# One Interface, Substitution by Substitution: A Helical Minibinder on a DUF5615 Domain-Containing Protein

The most distinctive feature of this site is a leucine in a target loop, a greasy side chain with an acidic glutamate close by in the sequence. A binder here has to satisfy both characters at once. The target is a DUF5615 domain-containing protein from Bacteria, and the binder is a 71-residue minibinder. Every structure and every binding outcome below is computed; none is measured.

Target sequence: MKFLIDECLHTSLVAVAQDHGHDCFHINWLGLSGETDWDLMPRIVAEDFTFVTNNARDFRKLYAKEALHAGLVIIVPQVLPALQRELFLATLDELANRNDLVNEVIEMTIEDGEAILTRYALPE

Starting binder sequence: SEEEIERFFRRARNELYDFFRDLLIMLNALARAGADPEIVRRMRRIIKDRYRVKRERLYRAEREALEAAAQ

Predicted complex (target, then binder):
């Protein structure tokens, strides 16, 4: 798969994806830092990125309006890089079992110290 | 060259995307016009599944072409 990591997430997620056989880029490495979410969406779609962010509210809205996309990953908790890597690894393990995210979202949350993976269609 | 192969397949994927996106937009318009929700849901699944298969075939073909070019 081909991931784009949002600027709010640590650059070490790139190596995690690459170690699991995926292409991965960070927004900072592509010179896309500071782009509005609205300006970023055409680039995400045109390059067939699976986007990884912690901004659930804004990106759920944008992706709900996108008829066809390569998927969205949301790492919901604001956490340190080590835990970001653990949650992203759990995401990659899910994707190894079901090898695409077309018109779907994976949300990673923590509830009572336990990582919770939710996968759903967006748009329906 | 590897760059030419990557450019070719990027263009092919963009054309595939545009076609299937337009199909889904048209289906969404039919749903708003009062088409049967069960039929709309089934057609949406079929369109998405066809897109997934064709998209995967393009990525596989690109990988094979890049491997052949590296030989």
């Amino acid at each position: 798969m081909k991931f784009l990591i949002d600027e709010c997430l640590h650059t070490s997620l790139v190596a995690v994806a690459q170690d699991h056989g995926h292409d991965c880029f960070h927004i900072n490495w592509l010179g896309l830092s500071g782009e509005t979410d609205w300006d970023l969406m055409p680039r995400i779609v045109a390059e067939d990125f699976t986007f990884v962010t912690n901004n659930a509210r804004d990106f759920r809205k944008l992706y709900a309006k996108e008829a066809l996309h390569a998927g969205l990953v949301i790492i919901v908790p604001q956490v340190l890089p080590a835990l970001q890597r653990e949650l992203f690894l759990a995401t990659l393990d899910e994707l190894a079992n079901r090898n695409d995210l077309v018109n779907e979202v994976i949300e990673m949350t923590i509830e009572d110290g336990e990582a919770i993976l939710t996968r759903y269609a967006l748009p329906e | 060259s590897e760059e030419e192969i990557e450019r070719f397949f990027r263009r092919a994927r963009n054309e595939l995307y545009d076609f299937f996106r337009d199909l889904l937009i048209m289906l969404n318009a039919l749903a708003r016009a009062g088409a049967d929700p069960e039929i709309v849901r089934r057609m949406r699944r079929i369109i998405k599944d066809r897109y997934r298969v064709k998209r995967e075939r393009l990525y596989r073909a690109e990988r094979e072409a890049l491997e052949a070019a590296a030989q």

The leucine is the target's Leu68, and the glutamate is Glu66. Around them lie the target's Val45, Asp48, Ala67, Asp100, Val102 and Asn103. Two binder helices cover this surface. From helix 1, Tyr17 packs against Val45 and Leu68 and hydrogen-bonds to Glu66 and to the backbone of Leu68. Arg21 forms a salt bridge with Glu66, and Leu24 covers Ala67 and Leu68. From helix 2, Lys48 lies against Asn103, Tyr51 against Leu68 and Val102, and Arg52 pairs with Asp100. Arg55 forms a salt bridge with Asp48, to which Tyr59 also hydrogen-bonds.

Each variant is compared with the parent, the best design so far.

## 1. Arg10Ile + Asn14Leu

The effect of Arg10Ile + Asn14Leu on binding is predicted to be strongly detrimental, so the parent stays. Both positions are on helix 1, at the interface's edge, where Arg10 lightly contacts the target's Glu47 and Asn14 its Ala46. With both replaced, the model no longer places the binder with confidence. Isoleucine cannot offer Glu47 a positive charge, which may contribute, but the pair hides each substitution's share.

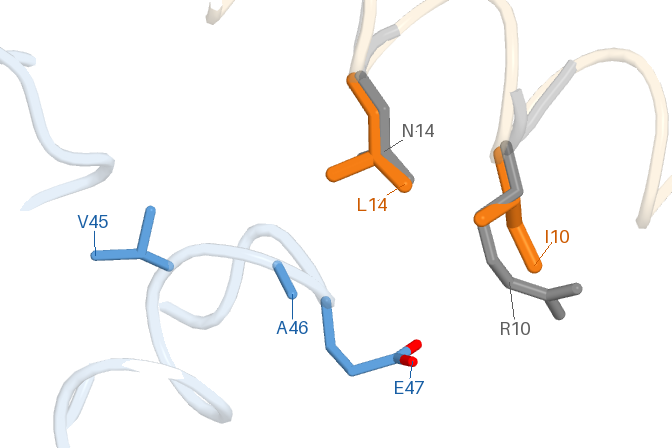
Arg10Ile + Asn14Leu near the target's Val45, Ala46 and Glu47, laid onto the earlier pose; old side chains are gray, new ones orange and target residues blue. The close-ups each come from a single predicted structure, whose polar contacts are dashed; the text follows the consensus of the predictions, so the two can differ.

## 2. Leu24Ser + Arg55Met

Leu24Ser + Arg55Met, applied to this binder, is predicted to yield a looser binder of the target, and the parent is kept. On helix 1, Ser24 still touches Ala67 but loses Leu68. On helix 2, Met55 rests against Asp48 without the salt bridge. Lys48 gains contact with Val102 while Arg52 loses it. Serine is probably too small and polar to replace leucine here, though methionine's lack of charge may matter as well.

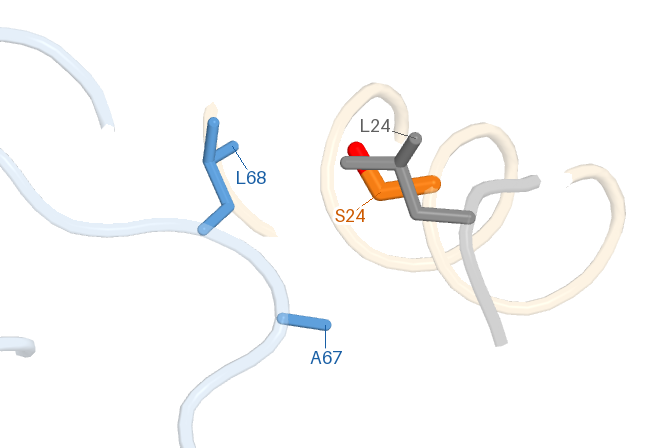
Leu24Ser beside the target's Ala67 and Leu68.

## 3. Lys48His + Arg55Leu

Substitution set Lys48His + Arg55Leu; predicted standing against the parent: far below it. Nothing carries forward. Both residues are on helix 2, where Lys48 packs against Asn103 and Arg55 pairs with Asp48. The variant has no reliably modelled pose, so its new contacts cannot be read. One plausible factor is that leucine leaves Asp48's negative charge unanswered.

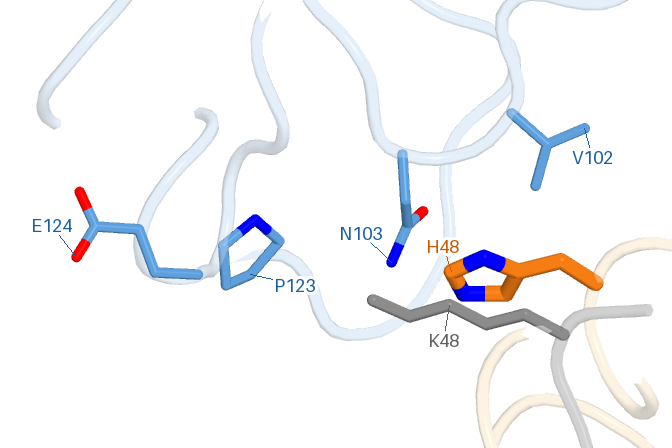
Lys48His near the target's Val102, Asn103, Pro123 and Glu124.

## 4. Arg21Ile + Leu24Val

The effect of Arg21Ile + Leu24Val on binding is predicted to be strongly detrimental, and the parent remains. These helix 1 neighbors both face the Leu68 loop. Ile21 keeps its packing on Leu68 but loses the salt bridge with Glu66. Val24 loses Leu68 and only grazes Ala67. Arg55 gains contact with Val102, which evidently does not compensate. A lost charge pair and a shorter greasy side chain are both likely costs, and they cannot be separated here.

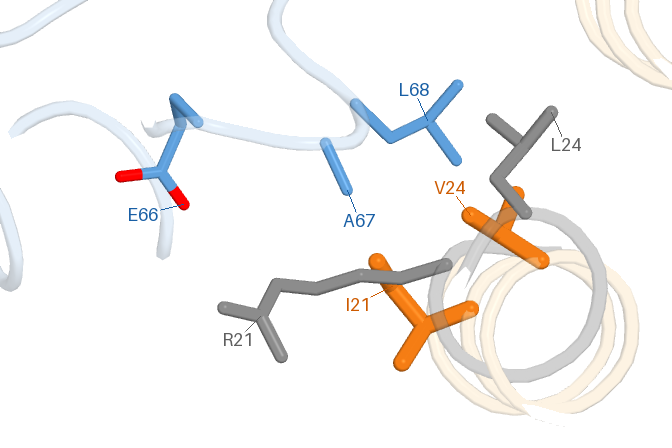
Arg21Ile + Leu24Val around the target's Glu66, Ala67 and Leu68.

## 5. Asn14Trp + Lys48Asn

Asn14Trp + Lys48Asn, applied to this binder, is predicted to yield a much looser binder of the target; the parent is unchanged. Position 14 sits near Ala46 on helix 1, and position 48 sits against Asn103 on helix 2. The model finds no dependable placement for the pair. Tryptophan's bulk may be hard to fit beside Ala46, but asparagine is also much shorter than lysine, and either could be responsible.

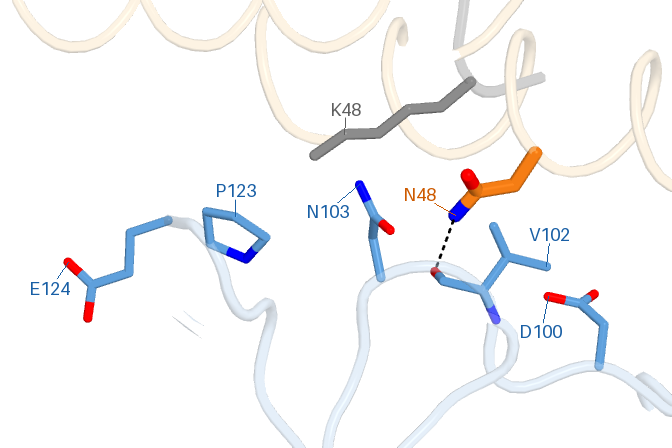
Lys48Asn near the target's Asp100, Val102, Asn103, Pro123 and Glu124.

## 6. Lys48Thr + Arg55Lys

Substitution set Lys48Thr + Arg55Lys; predicted standing against the parent: far below it. The parent carries on. Lys55 retains the positive charge that Arg55 presents to Asp48, yet confidence in the pose is lost again. Missing charge at position 55 therefore cannot be the explanation here. Threonine's short side chain may give up the packing on Asn103, but the contacts do not settle the matter.

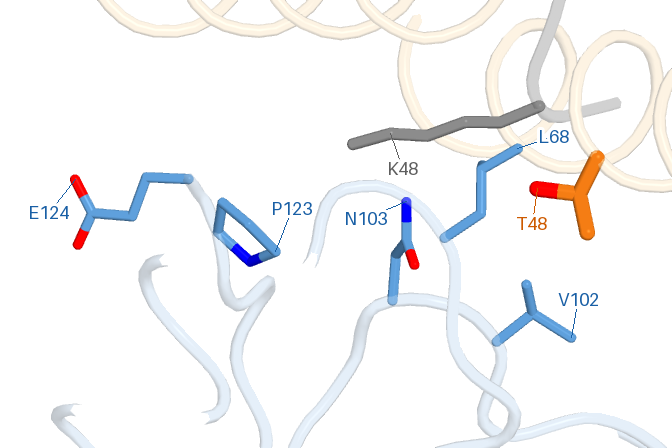
Lys48Thr near the target's Leu68, Val102, Asn103, Pro123 and Glu124.

## 7. Arg10Glu + Tyr59Met

The effect of Arg10Glu + Tyr59Met on binding is predicted to be strongly detrimental, so neither substitution is kept. Arg10, on helix 1, lies close to Glu47; Tyr59, on helix 2, hydrogen-bonds to Asp48. The modelled complex becomes uncertain. Glu10 would bring a negative charge toward Glu47, a likely source of repulsion, while Met59 cannot make tyrosine's hydrogen bond. The pair does not show which matters more.

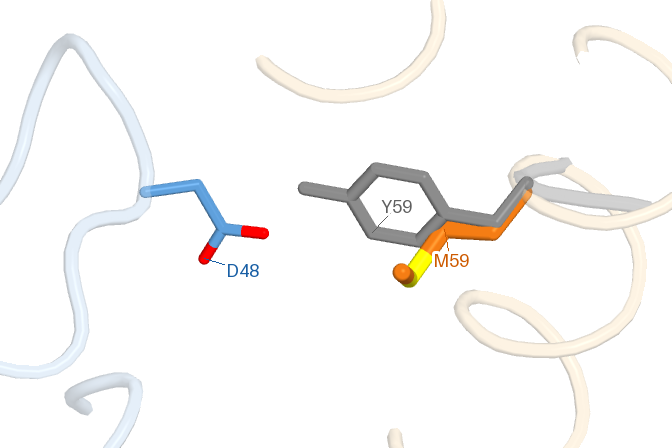
Tyr59Met beside the target's Asp48, laid onto the earlier pose.

## 8. Asn14Leu + Asn28Asp

Asn14Leu + Asn28Asp, applied to this binder, is predicted to yield a tighter binder of the target. Both substitutions carry forward into a new parent. On helix 1, Leu14 packs firmly on Ala46, which Asn14 only brushes. Position 28, further along the same helix, has no steady target contact before or after. Greasy packing on Ala46 is a reasonable explanation, though Asn28Asp may help in ways the contacts do not show. Leu14 also appears in the failed first variant, so it is not harmful in every setting.

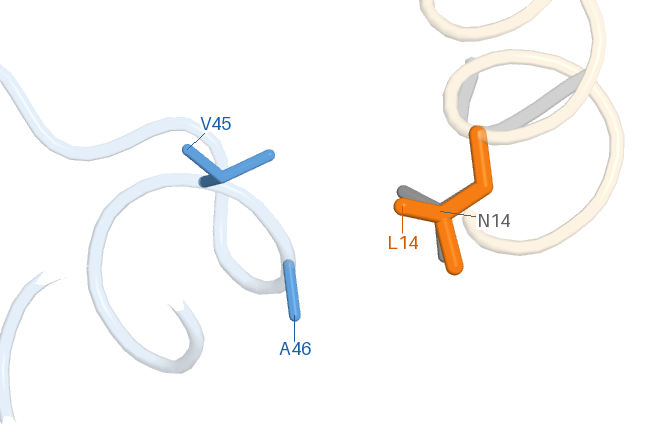
Asn14Leu beside the target's Val45 and Ala46.

## 9. Ile25Phe + Arg52Asp

Substitution set Ile25Phe + Arg52Asp; predicted standing against the parent: below it. The parent is retained. On helix 1, Phe25 packs on Ala67, where Ile25 makes only slight contact. On helix 2, Arg52 has a salt bridge with Asp100 and a hydrogen bond to the backbone of Val102, despite the like charge of Arg98 nearby. Asp52 still touches Asp100 and Val102 but loses both polar links. Placing one negative charge beside another probably outweighs the added contact at Ala67.

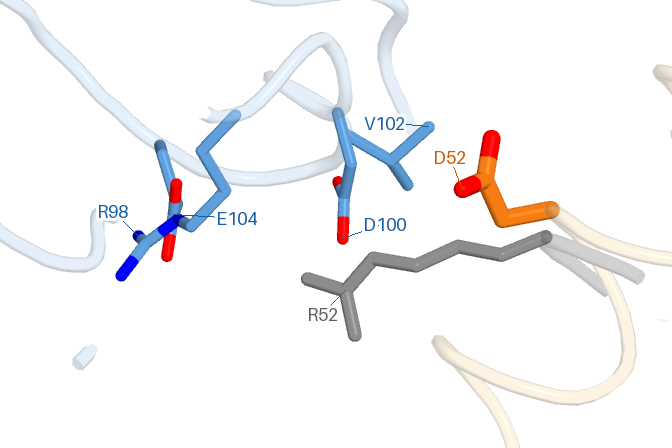
Arg52Asp among the target's Arg98, Asp100, Val102 and Glu104.

## 10. Phe20Tyr + Leu24Arg

The effect of Phe20Tyr + Leu24Arg on binding is predicted to be detrimental, and the parent holds its place. Both positions are on helix 1. Tyr20 touches Leu68 as lightly as Phe20 does. Arg24 gives up leucine's packing on Ala67 and Leu68, packing instead on Val45 and hydrogen-bonding to the backbone of Val45 and Leu68. The whole pose shifts: Lys48 loses Asn103, and Arg52 loses its hydrogen bond to Val102's backbone. A long, charged side chain probably suits this greasy patch poorly.

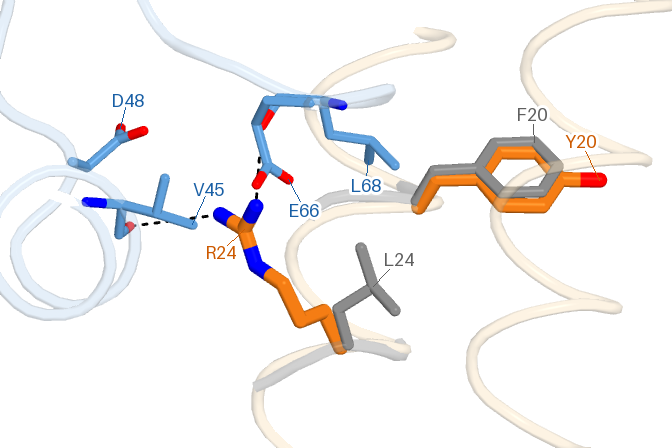
Phe20Tyr + Leu24Arg near the target's Val45, Asp48, Glu66 and Leu68, with the old binder laid onto the new pose.

## 11. Lys48Ile + Tyr59Phe

Lys48Ile + Tyr59Phe, applied to this binder, is predicted to yield a binder of the target equivalent to the parent, which therefore stays. Both changes are on helix 2. Ile48 keeps the packing on Asn103. Phe59 loses the hydrogen bond to Asp48 but packs against it, and Arg52 gains a salt bridge with Glu104. The retained packing and new charge pair may offset the lost hydrogen bond.

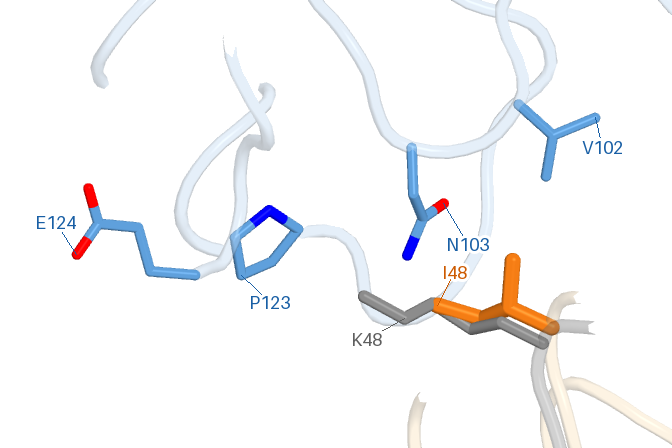
Lys48Ile near the target's Val102, Asn103, Pro123 and Glu124.

## 12. Leu14Pro + Lys48Leu

Substitution set Leu14Pro + Lys48Leu; predicted standing against the parent: above it. Both substitutions are carried forward, and Asp28 remains. On helix 1, Pro14 loses the packing on Ala46, and the salt bridge between Arg10 and Glu47 disappears too. On helix 2, Leu48 packs on Asn103 as Lys48 does. The contacts do not explain this gain: they show losses and no new partner. Neither substitution can be credited alone.

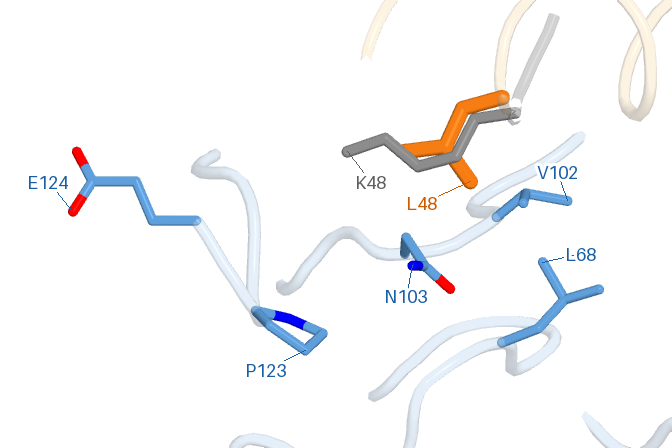
Lys48Leu near the target's Leu68, Val102, Asn103, Pro123 and Glu124.

## 13. Phe20Leu + Tyr51Gln

The effect of Phe20Leu + Tyr51Gln on binding is predicted to be strongly detrimental; the parent is unaltered. Phe20, on helix 1, makes slight contact with Leu68. Tyr51, on helix 2, packs on both Leu68 and Val102. With both aromatic rings gone, the model cannot place the binder confidently. Polar glutamine is probably a poor substitute for tyrosine between two greasy residues, although Phe20Leu may contribute.

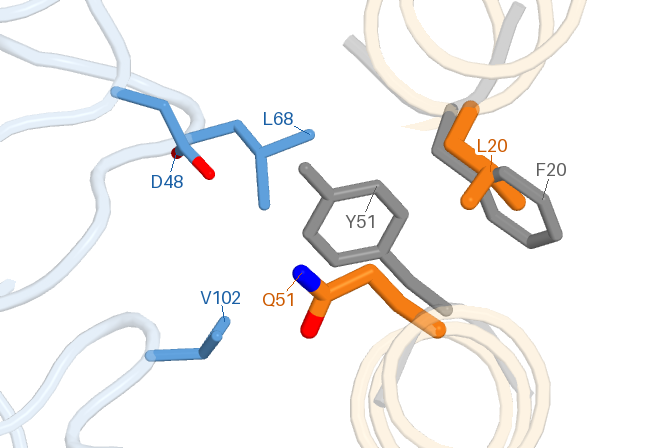
Phe20Leu + Tyr51Gln near the target's Asp48, Leu68 and Val102, laid onto the earlier pose.

## 14. Tyr17Arg + Glu56Ala

Tyr17Arg + Glu56Ala, applied to this binder, is predicted to yield a binder of the target equivalent to the parent, so nothing changes hands. On helix 1, Arg17 still packs on Val45 and Leu68, but its hydrogen bond goes to the backbone of Val45 instead of Leu68. Position 56, on helix 2, has no steady target contact either way. The exchange of one hydrogen bond for another, with packing kept, fits the even result.

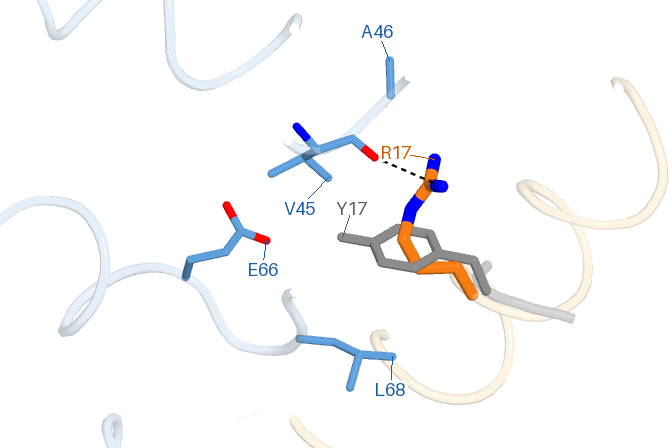
Tyr17Arg near the target's Val45, Ala46, Glu66 and Leu68.

## 15. Tyr17Arg + Asp18Gln

Substitution set Tyr17Arg + Asp18Gln; predicted standing against the parent: level with it. The parent stays. Arg17 makes the same exchange of backbone partners, while position 18, next along helix 1, has no steady target contact before or after. Arg21 also gains a salt bridge with Glu66, yet no clear predicted benefit follows. The contacts do not say why.

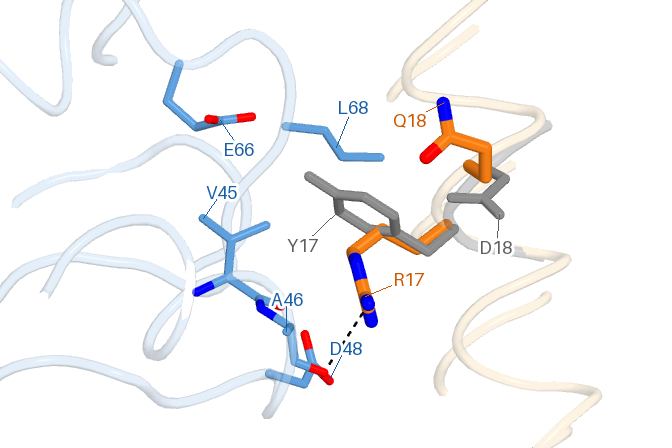
Tyr17Arg + Asp18Gln near the target's Val45, Ala46, Asp48, Glu66 and Leu68.

## 16. Tyr17Arg + Glu38Arg

The effect of Tyr17Arg + Glu38Arg on binding is predicted to be neutral, and the parent is kept. Arg17 again packs on Val45 and Leu68 and hydrogen-bonds to Val45's backbone. Arg21 again pairs with Glu66. Position 38, on helix 2, has no steady target contact with either residue. Arginine appears to be a workable alternative to tyrosine at position 17, not an improvement.

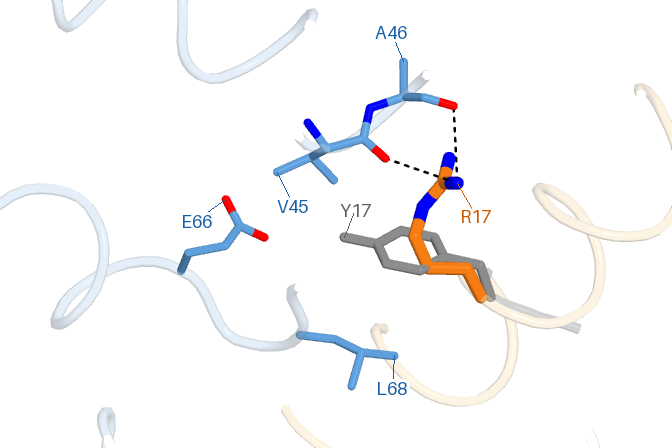
Tyr17Arg near the target's Val45, Ala46, Glu66 and Leu68.

## The best design

The overall best is the parent from Leu14Pro + Lys48Leu. It differs from the starting binder by Asn14Pro, Asn28Asp and Lys48Leu, and is predicted to bind far better.

Best binder sequence: SEEEIERFFRRARPELYDFFRDLLIMLDALARAGADPEIVRRMRRIILDRYRVKRERLYRAEREALEAAAQ

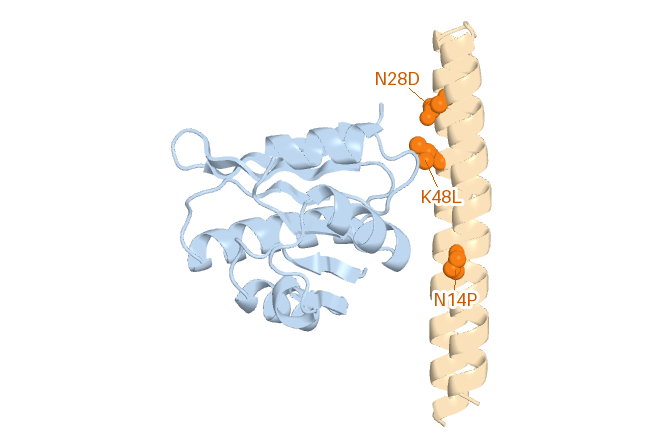
The whole complex, with the target pale blue, the binder pale orange and the side chains that differ from the start shown as orange spheres.

## What this target wants from a binder

The predictions favor a greasy center with charges matched around it. At position 24, leucine covers Ala67 and Leu68; serine, valine and arginine all appear in weaker variants, each with a partner substitution. Tyr51 bridges Leu68 and Val102, and its one tested replacement, glutamine, fails alongside Phe20Leu. Position 17 accepts tyrosine or arginine, since both pack on Val45 and Leu68.

Around that center, the predictions favor positive side chains facing the target's acids: Arg52 toward Asp100 and Arg55 toward Asp48. Lysine at 55 fails in its only test, so charge alone may not be enough. Arg21 is best kept, as it packs on Leu68 and can pair with Glu66. An aromatic residue seems to suit position 59, where phenylalanine is tolerated and methionine is not, each in company.

At position 48, leucine and isoleucine hold up against Asn103, while histidine, asparagine and threonine appear only in failed pairs. Position 14 is harder to read: leucine and proline both occur in improved designs, but leucine also occurs in a failed one. What to avoid is clearer: negative charge facing Asp100 or Glu47, and small or polar replacements over Leu68.